Engineer: What is the target, and where does the binder sit on it?

Analyst: It is a Hansschlegelia protein with an alkaline proteinase inhibitor/outer membrane lipoprotein Omp19 domain, and the sequence may cover only that domain. The binder, a nanobody, is modelled against a patch of strands and loops that mixes nonpolar side chains with several arginines. Every structure and every effect on binding here comes from computation, with no experiment behind it.

Engineer: The target sequence is MSMPALPEASDLAGQWTIAEGSRTCRLTLTTRPAGRDHAVEADRACLEQLGLGAVVAWRPASDGIGLAAAGGRTIAFLSRRPDGAHALSRPGRADLVLRRG

The starting nanobody, numbered sequentially along its chain, is QVQLQQSGGGLVQAGGSLRLSCAASGRTSSIYVMGWFRQAPGKEREFVGGIFWDGGYTTYADSVRGRFTISRDDAKATVYLQMNSLKPEDTAVYYCATPGPRGGYLDLEYVDIWGQGTQVTVSS

The predicted pose of the binder on its target:
């Protein structure tokens, strides 16, 4: 029984899709180490179309998922929604949404 | 359309503290993340830390983790950088920055609205 707890990386690892409107990329959150984070596998060119070309790593947080550059700098933080998706809302743009699948 | 006005800074002895402020004006409803960057003489601008509006998530460069804290005033579009345990290596011009409407994230290539810069000098 836990109060706000940090999810294990293994709980979130797997196949995901990240999208902004109609632009969609497949993204694998792995448990393989990348510094203090875990490695992301994705088509680099696809991520570049979303402005996420620097993203090579990810980390779980109690309230979301951080996507990070080499060296651990967080590029984007996506907050967990009740339905299990994660999103970054940006005014005047479609949300950046990360969903299983 | 968004302007960032910085304040704070100055000269402080090693071990001391300073707080920098970054106040946004204009279309401030477009802001969802704010970053702090710094540039020492002869060096490239480097990331210091940032804060995301959603969830209040903060992130820091390793060189300042545990010493610097970013916070924001929810009623104002104002972000603060509290710098404690300052070292001579922290001497730099500090900038706040945020992505514009066409930018994206806390990446130097995608932040495009910058404050005017504030000098911080840490003497030994």
């Amino acid at each position: 029984m836990s109060m706000p707890a940090l999810p294990e990386a293994s709980d979130l690892a797997g196949q995901w899709t990240i999208a902004e409107g109609s632009r969609t990329c497949r993204l694998t959150l792995t448990t393989r180490p990348a510094g203090r984070d875990h490695a992301v596998e994705a088509d680099r060119a696809c991520l570049e179309q979303l402005g996420l070309g620097a993203v090579v790593a990810w980390r779980p947080a109690s309230d979301g998922i951080g996507l990070a550059a080499a060296g651990g700098r967080t590029i984007a933080f996506l907050s967990r929604r009740p339905d299990g998706a994660h999103a970054l809302s940006r005014p005047g743009r479609a949300d950046l949404v990360l969903r299983r699948g | 359309q968004v302007q960032l006005q910085q304040s704070g800074g100055g000269l402080v002895q090693a071990g001391g503290s300073l707080r920098l402020s970054c106040a946004a004006s204009g279309r401030t409803s477009s802001i969802y993340v704010m970053g702090w960057f710094r540039q020492a003489p002869g060096k490239e601008r480097e990331f210091v830390g940032g804060i995301f509006w959603d969830g209040g998530y903060t992130t820091y460069a390793d060189s300042v983790r545990g010493r610097f804290t970013i916070s924001r005033d929810d009623a104002k579009a104002t972000v603060y950088l509290q710098m404690n345990s300052l070292k001579p290596e922290d001497t730099a011009v500090y900038y706040c920055a945020t992505p514009g409407p066409r930018g994206g994230y806390l990446d130097l290539e995608y932040v495009d609205i910058w404050g005017q810069g504030t000098q911080v000098t840490v003497s030994s």

Does Tyr57Phe + Gly104Ala give this binder better predicted affinity than the start has?

Analyst: No, far poorer. In CDR2, Tyr57 hydrogen-bonds to target Arg59 and rests against Thr74 and Phe77, while Gly104 in CDR3 only grazes target Arg90 and Arg93. The variant has no reliable docked structure. Losing the hydroxyl or restricting a flexible glycine could each be responsible. The start remains the parent, the design that edits build on.

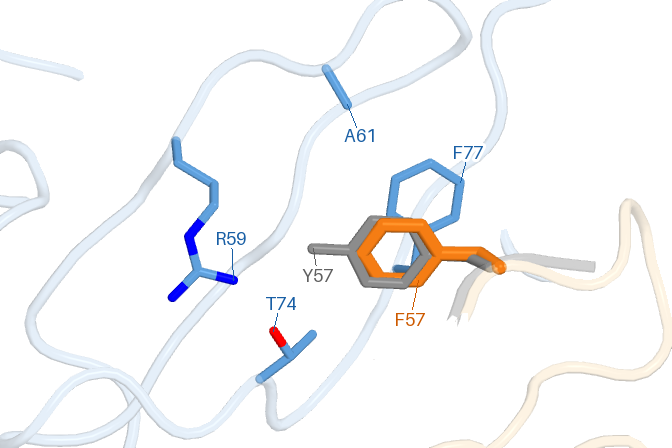
Tyr57Phe is laid onto the parent's pose near target Arg59, Thr74 and Phe77, with the old side chain gray, the new one orange and target residues blue. The close-ups each come from a single predicted structure, whose polar contacts are dashed; a bond that most other predictions lack is treated as absent in the text.

Engineer: If Ser29Val were the only difference from the parent, would predicted binding remain the same?

Analyst: No, it would fall sharply. Ser29 in CDR1 merely brushes target Pro91, yet with valine the complex cannot be modelled with confidence. So slight a contact doesn't explain the loss.

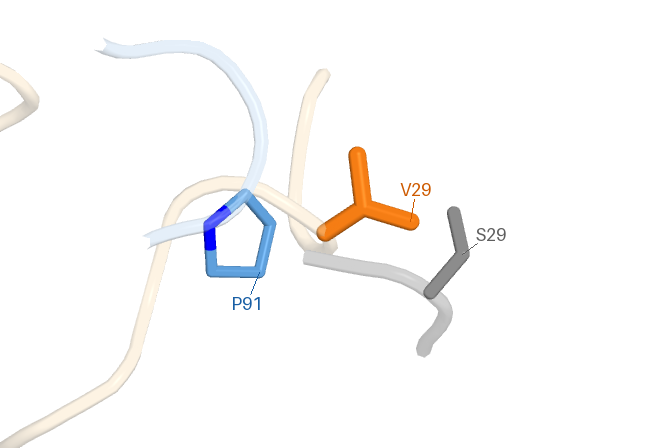
Ser29Val is shown beside target Pro91.

Engineer: What's the predicted binding verdict on Tyr32Trp?

Analyst: Indifferent: no real change. Tyr32 in CDR1 lies against target Leu88, Arg90 and Pro91, and tryptophan covers the same residues, so either ring seems to suit this surface. Binder Tyr57 also gains a hydrogen bond to target Thr74, but the parent stays as it is.

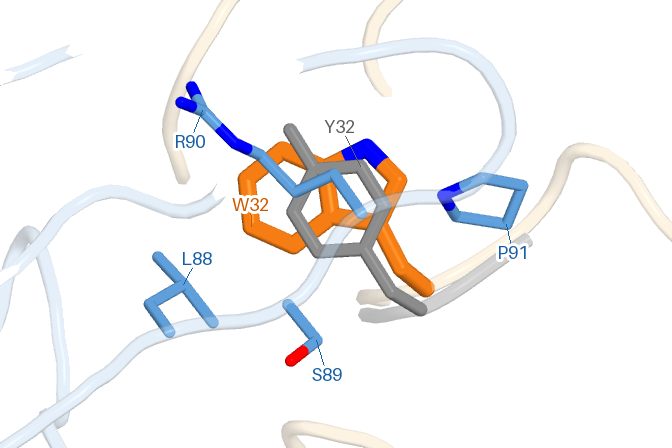
Tyr32Trp is shown with target Leu88, Arg90 and Pro91.

Engineer: Going by the prediction, would you keep the Tyr32Asp + Gly103Tyr variant or drop it?

Analyst: Drop it; predicted binding suffers badly, and no credible pose emerges. Aspartate removes the ring lying on target Leu88, Arg90 and Pro91. Tyrosine adds bulk in CDR3, where the Gly103 backbone hydrogen-bonds to target Arg93. Either edit could do the damage.

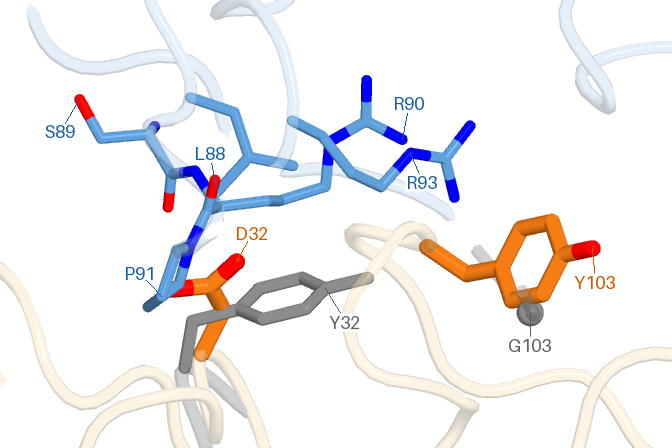
Tyr32Asp + Gly103Tyr is laid onto the parent's pose near target Leu88, Arg90, Pro91 and Arg93.

Engineer: Does Gly55Tyr + Tyr57Phe sacrifice predicted binding strength?

Analyst: Yes, a great deal, and the binder's placement becomes uncertain. Gly55 in CDR2 hardly reaches target Asp63, and a tyrosine there may not fit. Phe57 again lacks the hydroxyl for target Arg59. Both variants carrying it fare badly, which casts suspicion on it without isolating it.

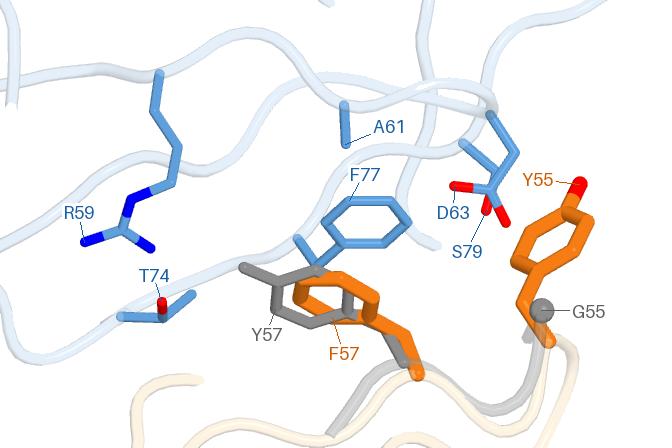
Gly55Tyr + Tyr57Phe is laid onto the parent's pose near target Arg59, Asp63, Thr74 and Phe77.

Engineer: Is the predicted effect of Tyr32His on affinity positive, negative, or null?

Analyst: Strongly negative, with no dependable pose. Histidine is smaller and more polar than tyrosine or tryptophan, so I infer that target Leu88, Arg90 and Pro91 need a broader, more hydrophobic surface than its ring offers.

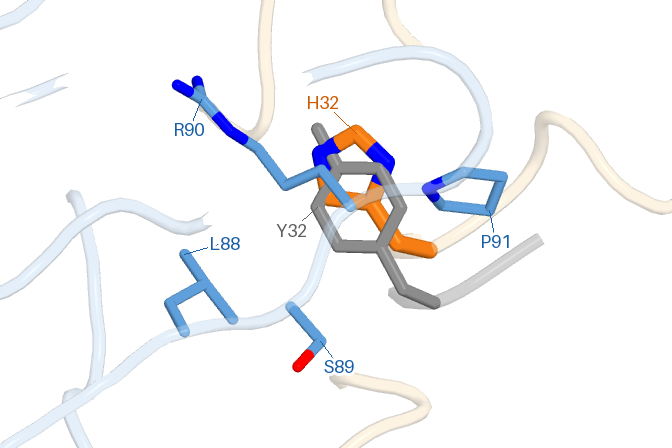
Tyr32His is shown with target Leu88, Arg90 and Pro91.

Engineer: Does Thr59Ala + Leu106Lys give better predicted affinity than the parent has?

Analyst: No, much poorer, and the docking is unresolved. Binder Thr59 in CDR2 touches and hydrogen-bonds to target Thr74, and alanine lacks its hydroxyl. Leu106 in CDR3 bonds through its backbone to target Arg73 and Ile75. Lysine could keep those bonds but brings positive charge near an arginine. The two effects can't be separated.

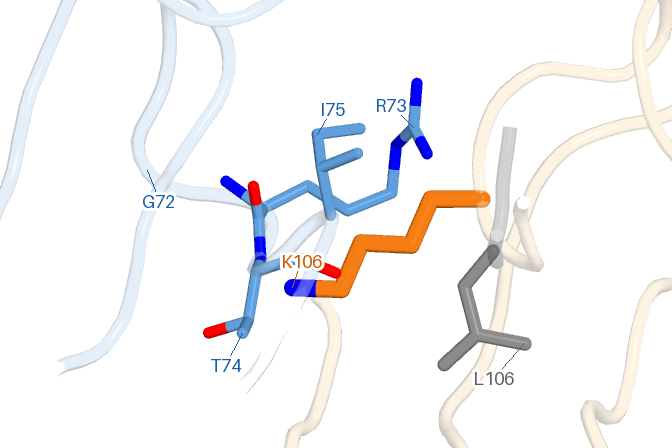
Leu106Lys is laid onto the parent's pose near target Arg73, Thr74 and Ile75.

Engineer: If Phe52Val + Arg102Gln were the only difference, would predicted binding remain the same?

Analyst: No, it would decrease steeply, leaving no trustworthy pose. Phe52 in CDR2 presses on target Ala76 and Phe77, while Arg102 in CDR3 only skims target Arg93. Losing the ring is the likelier cause, though the pair doesn't prove it.

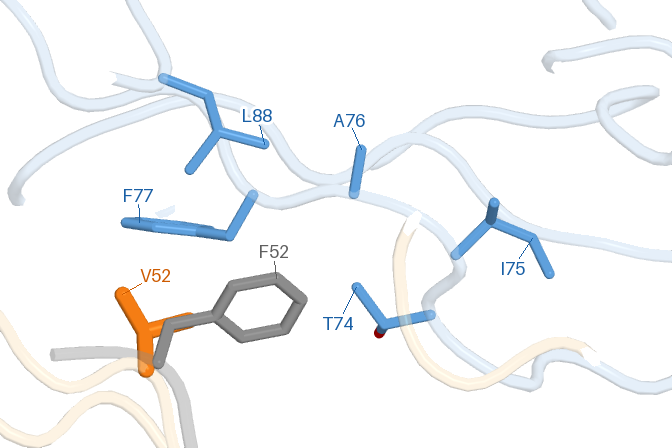
Phe52Val is laid onto the parent's pose near target Ala76 and Phe77.

Engineer: What's the predicted verdict on Gly55Ser?

Analyst: Favorable: stronger binding. Where glycine scarcely met target Asp63, serine sits against target Phe77. Binder Thr59 gains a hydrogen bond to the backbone of target Thr74, while binder Asp54 loses its bond to target Ser79. A small side chain probably fills spare room beside Phe77. This variant becomes the parent.

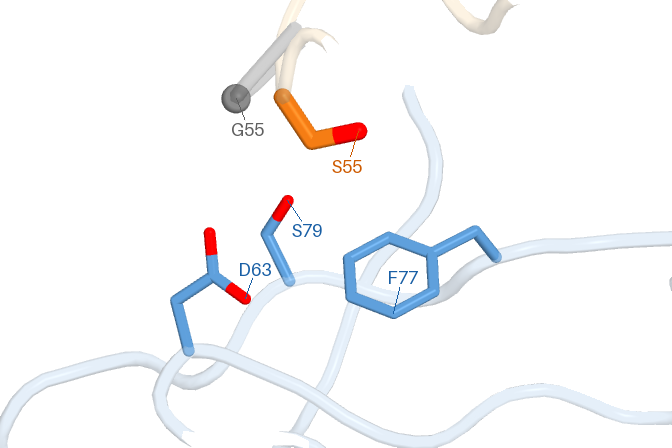
Gly55Ser is shown with target Asp63, Phe77 and Ser79.

Engineer: Would you keep the Phe52Met variant or drop it?

Analyst: Drop it; predicted binding suffers severely. In this parent, Phe52 contacts target Thr74, Ala76 and Phe77, and methionine yields no convincing complex. Hydrophobicity alone seems insufficient, perhaps because a flexible chain can't replace a flat, rigid ring.

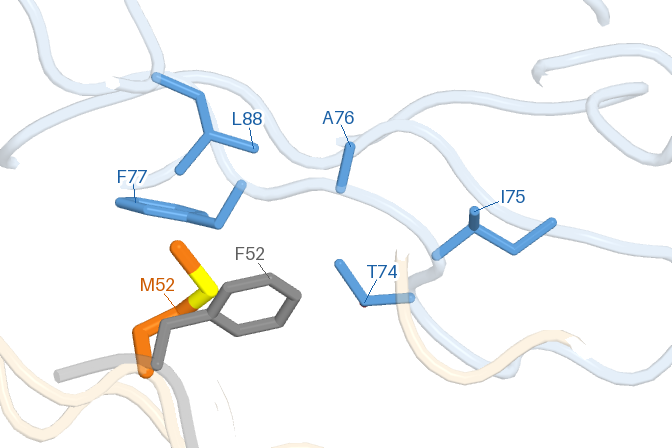
Phe52Met is laid onto the parent's pose near target Thr74, Ala76 and Phe77.

Engineer: Does Tyr32Trp + Asp107Glu sacrifice predicted binding strength?

Analyst: No, strength improves. Tyr32 in this parent lies on target Arg90 and Pro91, and tryptophan reaches Leu88 as well. In CDR3, Asp107 only grazes target Ala54, Arg73 and Ile75, whereas the longer glutamate settles against Ile75. Binder Arg102 loses a backbone hydrogen bond to target Arg93, and binder Tyr105 loses both its bond to the backbone of target Leu50 and its contact with Leu96.

Added packing may outweigh those losses. Tryptophan alone made no real difference earlier, but that was in another parent, so neither edit earns sole credit. Both join Ser55 in the new parent.

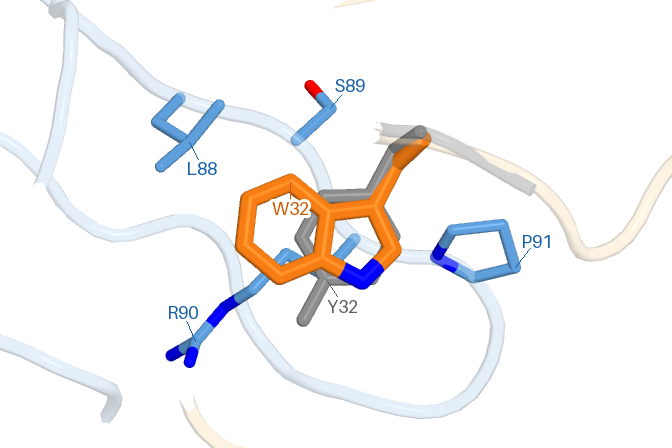
Tyr32Trp is shown with target Leu88, Arg90 and Pro91.

Engineer: Is the predicted effect of Ser30Gly + Phe52Tyr positive, negative, or null?

Analyst: Heavily negative, without a reliable pose. Ser30 in CDR1 just brushes target Pro91, and glycine might loosen that loop. Phe52 now lies along target Thr74, Ile75, Ala76 and Phe77, where an added hydroxyl might not fit. Either could be at fault.

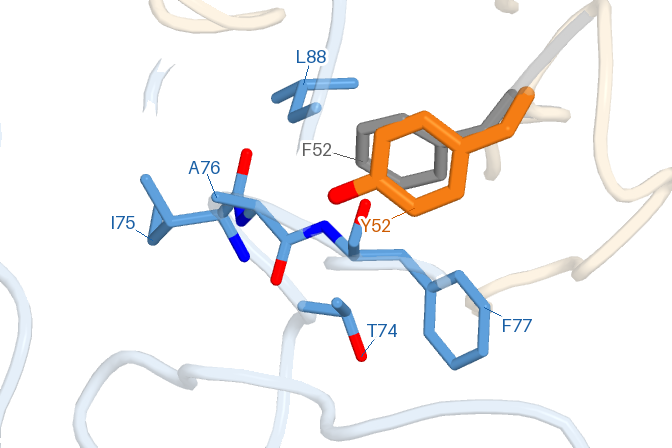
Phe52Tyr is laid onto the parent's pose near target Thr74, Ile75, Ala76 and Phe77.

Engineer: Does Trp32Thr give better predicted affinity than the parent has?

Analyst: No, poorer. Tryptophan covers target Leu88, Arg90 and Pro91, while threonine makes only glancing contact with Ser89, Arg90 and Pro91. Binder Tyr57 picks up target Ala61, and binder Arg102 and Tyr105 regain their hydrogen bonds to target Arg93 and Leu50, but these apparently don't make up for the ring. The contacts don't explain why the loss is milder than with histidine.

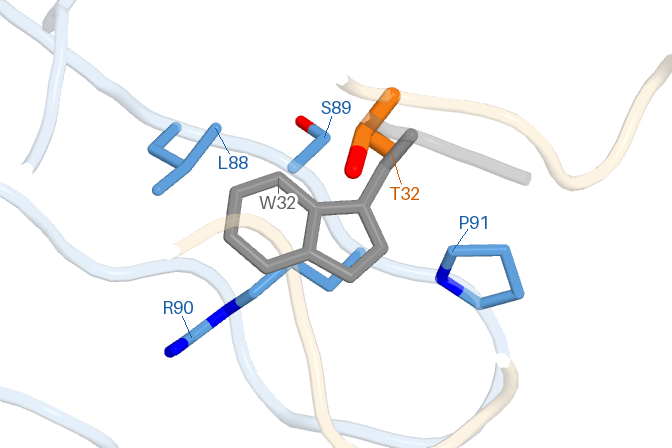
Trp32Thr is shown with target Leu88, Ser89, Arg90 and Pro91.

Engineer: If Phe52Ile were the only difference, would predicted binding remain the same?

Analyst: No, it would drop greatly, with no settled placement. Isoleucine is hydrophobic but shorter and branched, and presumably can't span the target strand through Ile75, Ala76 and Phe77 as the ring does. That agrees with methionine.

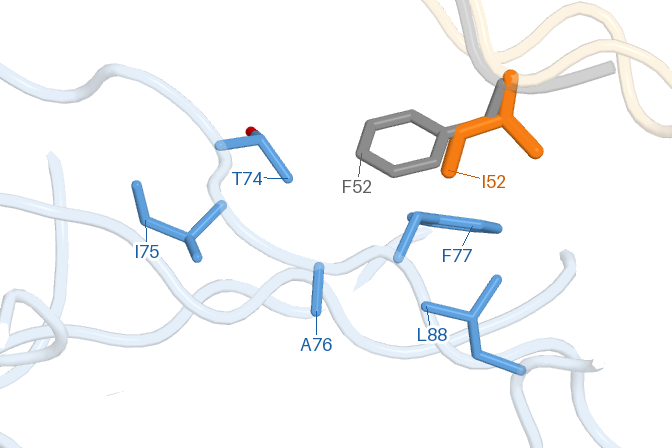
Phe52Ile is laid onto the parent's pose near target Thr74, Ile75, Ala76 and Phe77.

Engineer: What's the predicted verdict on Ser30Tyr?

Analyst: Unfavorable: far weaker binding, and no credible complex. Serine has only a faint contact with target Pro91, which doesn't account for this. A bulky ring may disturb CDR1, but that is a guess.

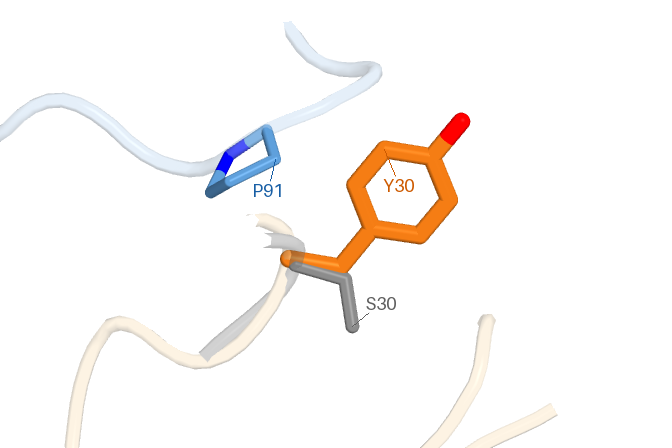
Ser30Tyr is laid onto the parent's pose beside target Pro91.

Engineer: Would you keep the Phe52Arg variant or drop it?

Analyst: Drop it; predicted binding suffers greatly, and the pose is undetermined. Arginine replaces the ring with a flexible, charged chain where the target presents Ile75, Ala76 and Phe77. That is probably a poor match in both shape and polarity.

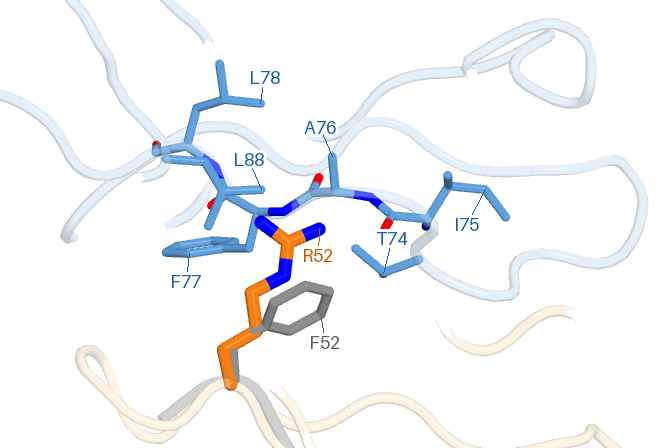
Phe52Arg is laid onto the parent's pose near target Thr74, Ile75, Ala76 and Phe77.

Engineer: Does Trp32Val + Ser55His sacrifice predicted binding strength?

Analyst: Yes, heavily, and no dependable pose remains. Valine gives up the broad cover over target Leu88, Arg90 and Pro91, while histidine may crowd target Phe77 where serine fits. Their shares of the loss are unknown.

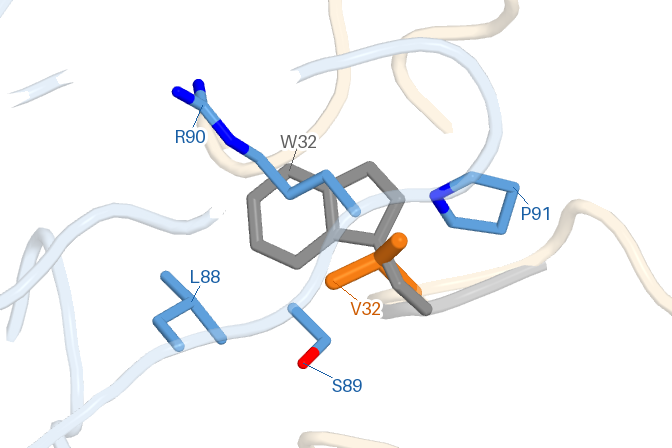
Trp32Val is laid onto the parent's pose near target Leu88, Arg90 and Pro91.

Engineer: Is the predicted effect of Tyr105Asn positive, negative, or null?

Analyst: Negative. Tyr105 in CDR3 nestles against target Gly51, Leu52, Ile75 and Ala76 and hydrogen-bonds to Arg90. Asparagine keeps Ile75 and bonds to the Gly51 backbone, but gives up the rest. The new bond seems a poor exchange for a ring that both fills the space and reaches the arginine.

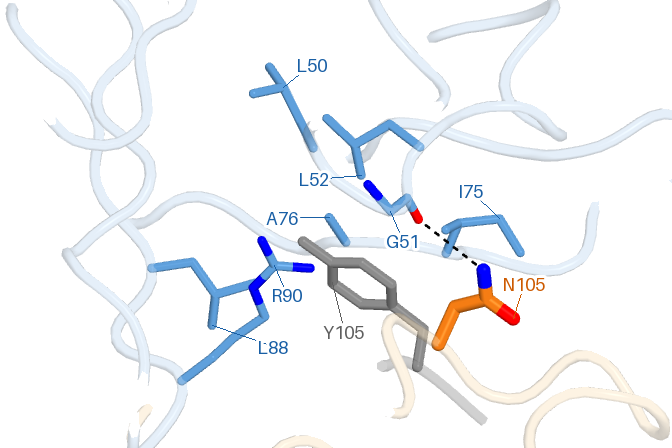
Tyr105Asn is shown with target Gly51, Leu52, Ile75, Ala76 and Arg90.

Engineer: Which design comes out best overall?

Analyst: The one carrying Tyr32Trp + Gly55Ser + Asp107Glu. It is predicted to bind far better than the start, though its modelled interface is only moderately certain.

Its sequence is QVQLQQSGGGLVQAGGSLRLSCAASGRTSSIWVMGWFRQAPGKEREFVGGIFWDSGYTTYADSVRGRFTISRDDAKATVYLQMNSLKPEDTAVYYCATPGPRGGYLELEYVDIWGQGTQVTVSS

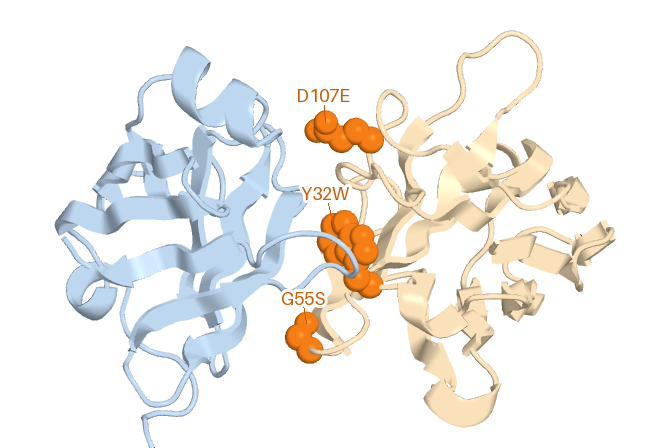
The whole final complex shows the target in pale blue, the binder in pale orange and the side chains that differ from the start as orange spheres.

Engineer: What does this target want from a binder?

Analyst: The predictions favor large aromatic side chains at key binder positions: tryptophan or tyrosine at 32 over target Leu88, Arg90 and Pro91, phenylalanine at 52 along target Thr74 to Phe77, and tyrosine at 105 against target Leu52, Ile75 and Ala76, bonding to Arg90. They also favor a small serine at 55 beside target Phe77 and, together with Trp32, glutamate at 107 against target Ile75.

Binder Tyr57, Thr59, Gly103 and Leu106 supply hydrogen bonds to target Arg59, Thr74, Arg93 and Arg73 respectively. They look worth preserving, though none is edited alone.

The predictions disfavor smaller or more polar residues at 32 and 105, any tested replacement of Phe52 and, less certainly, bulk at 55. Binder Ser29 and Ser30 also fare badly when enlarged, so a position that hardly meets the target is not necessarily free to change.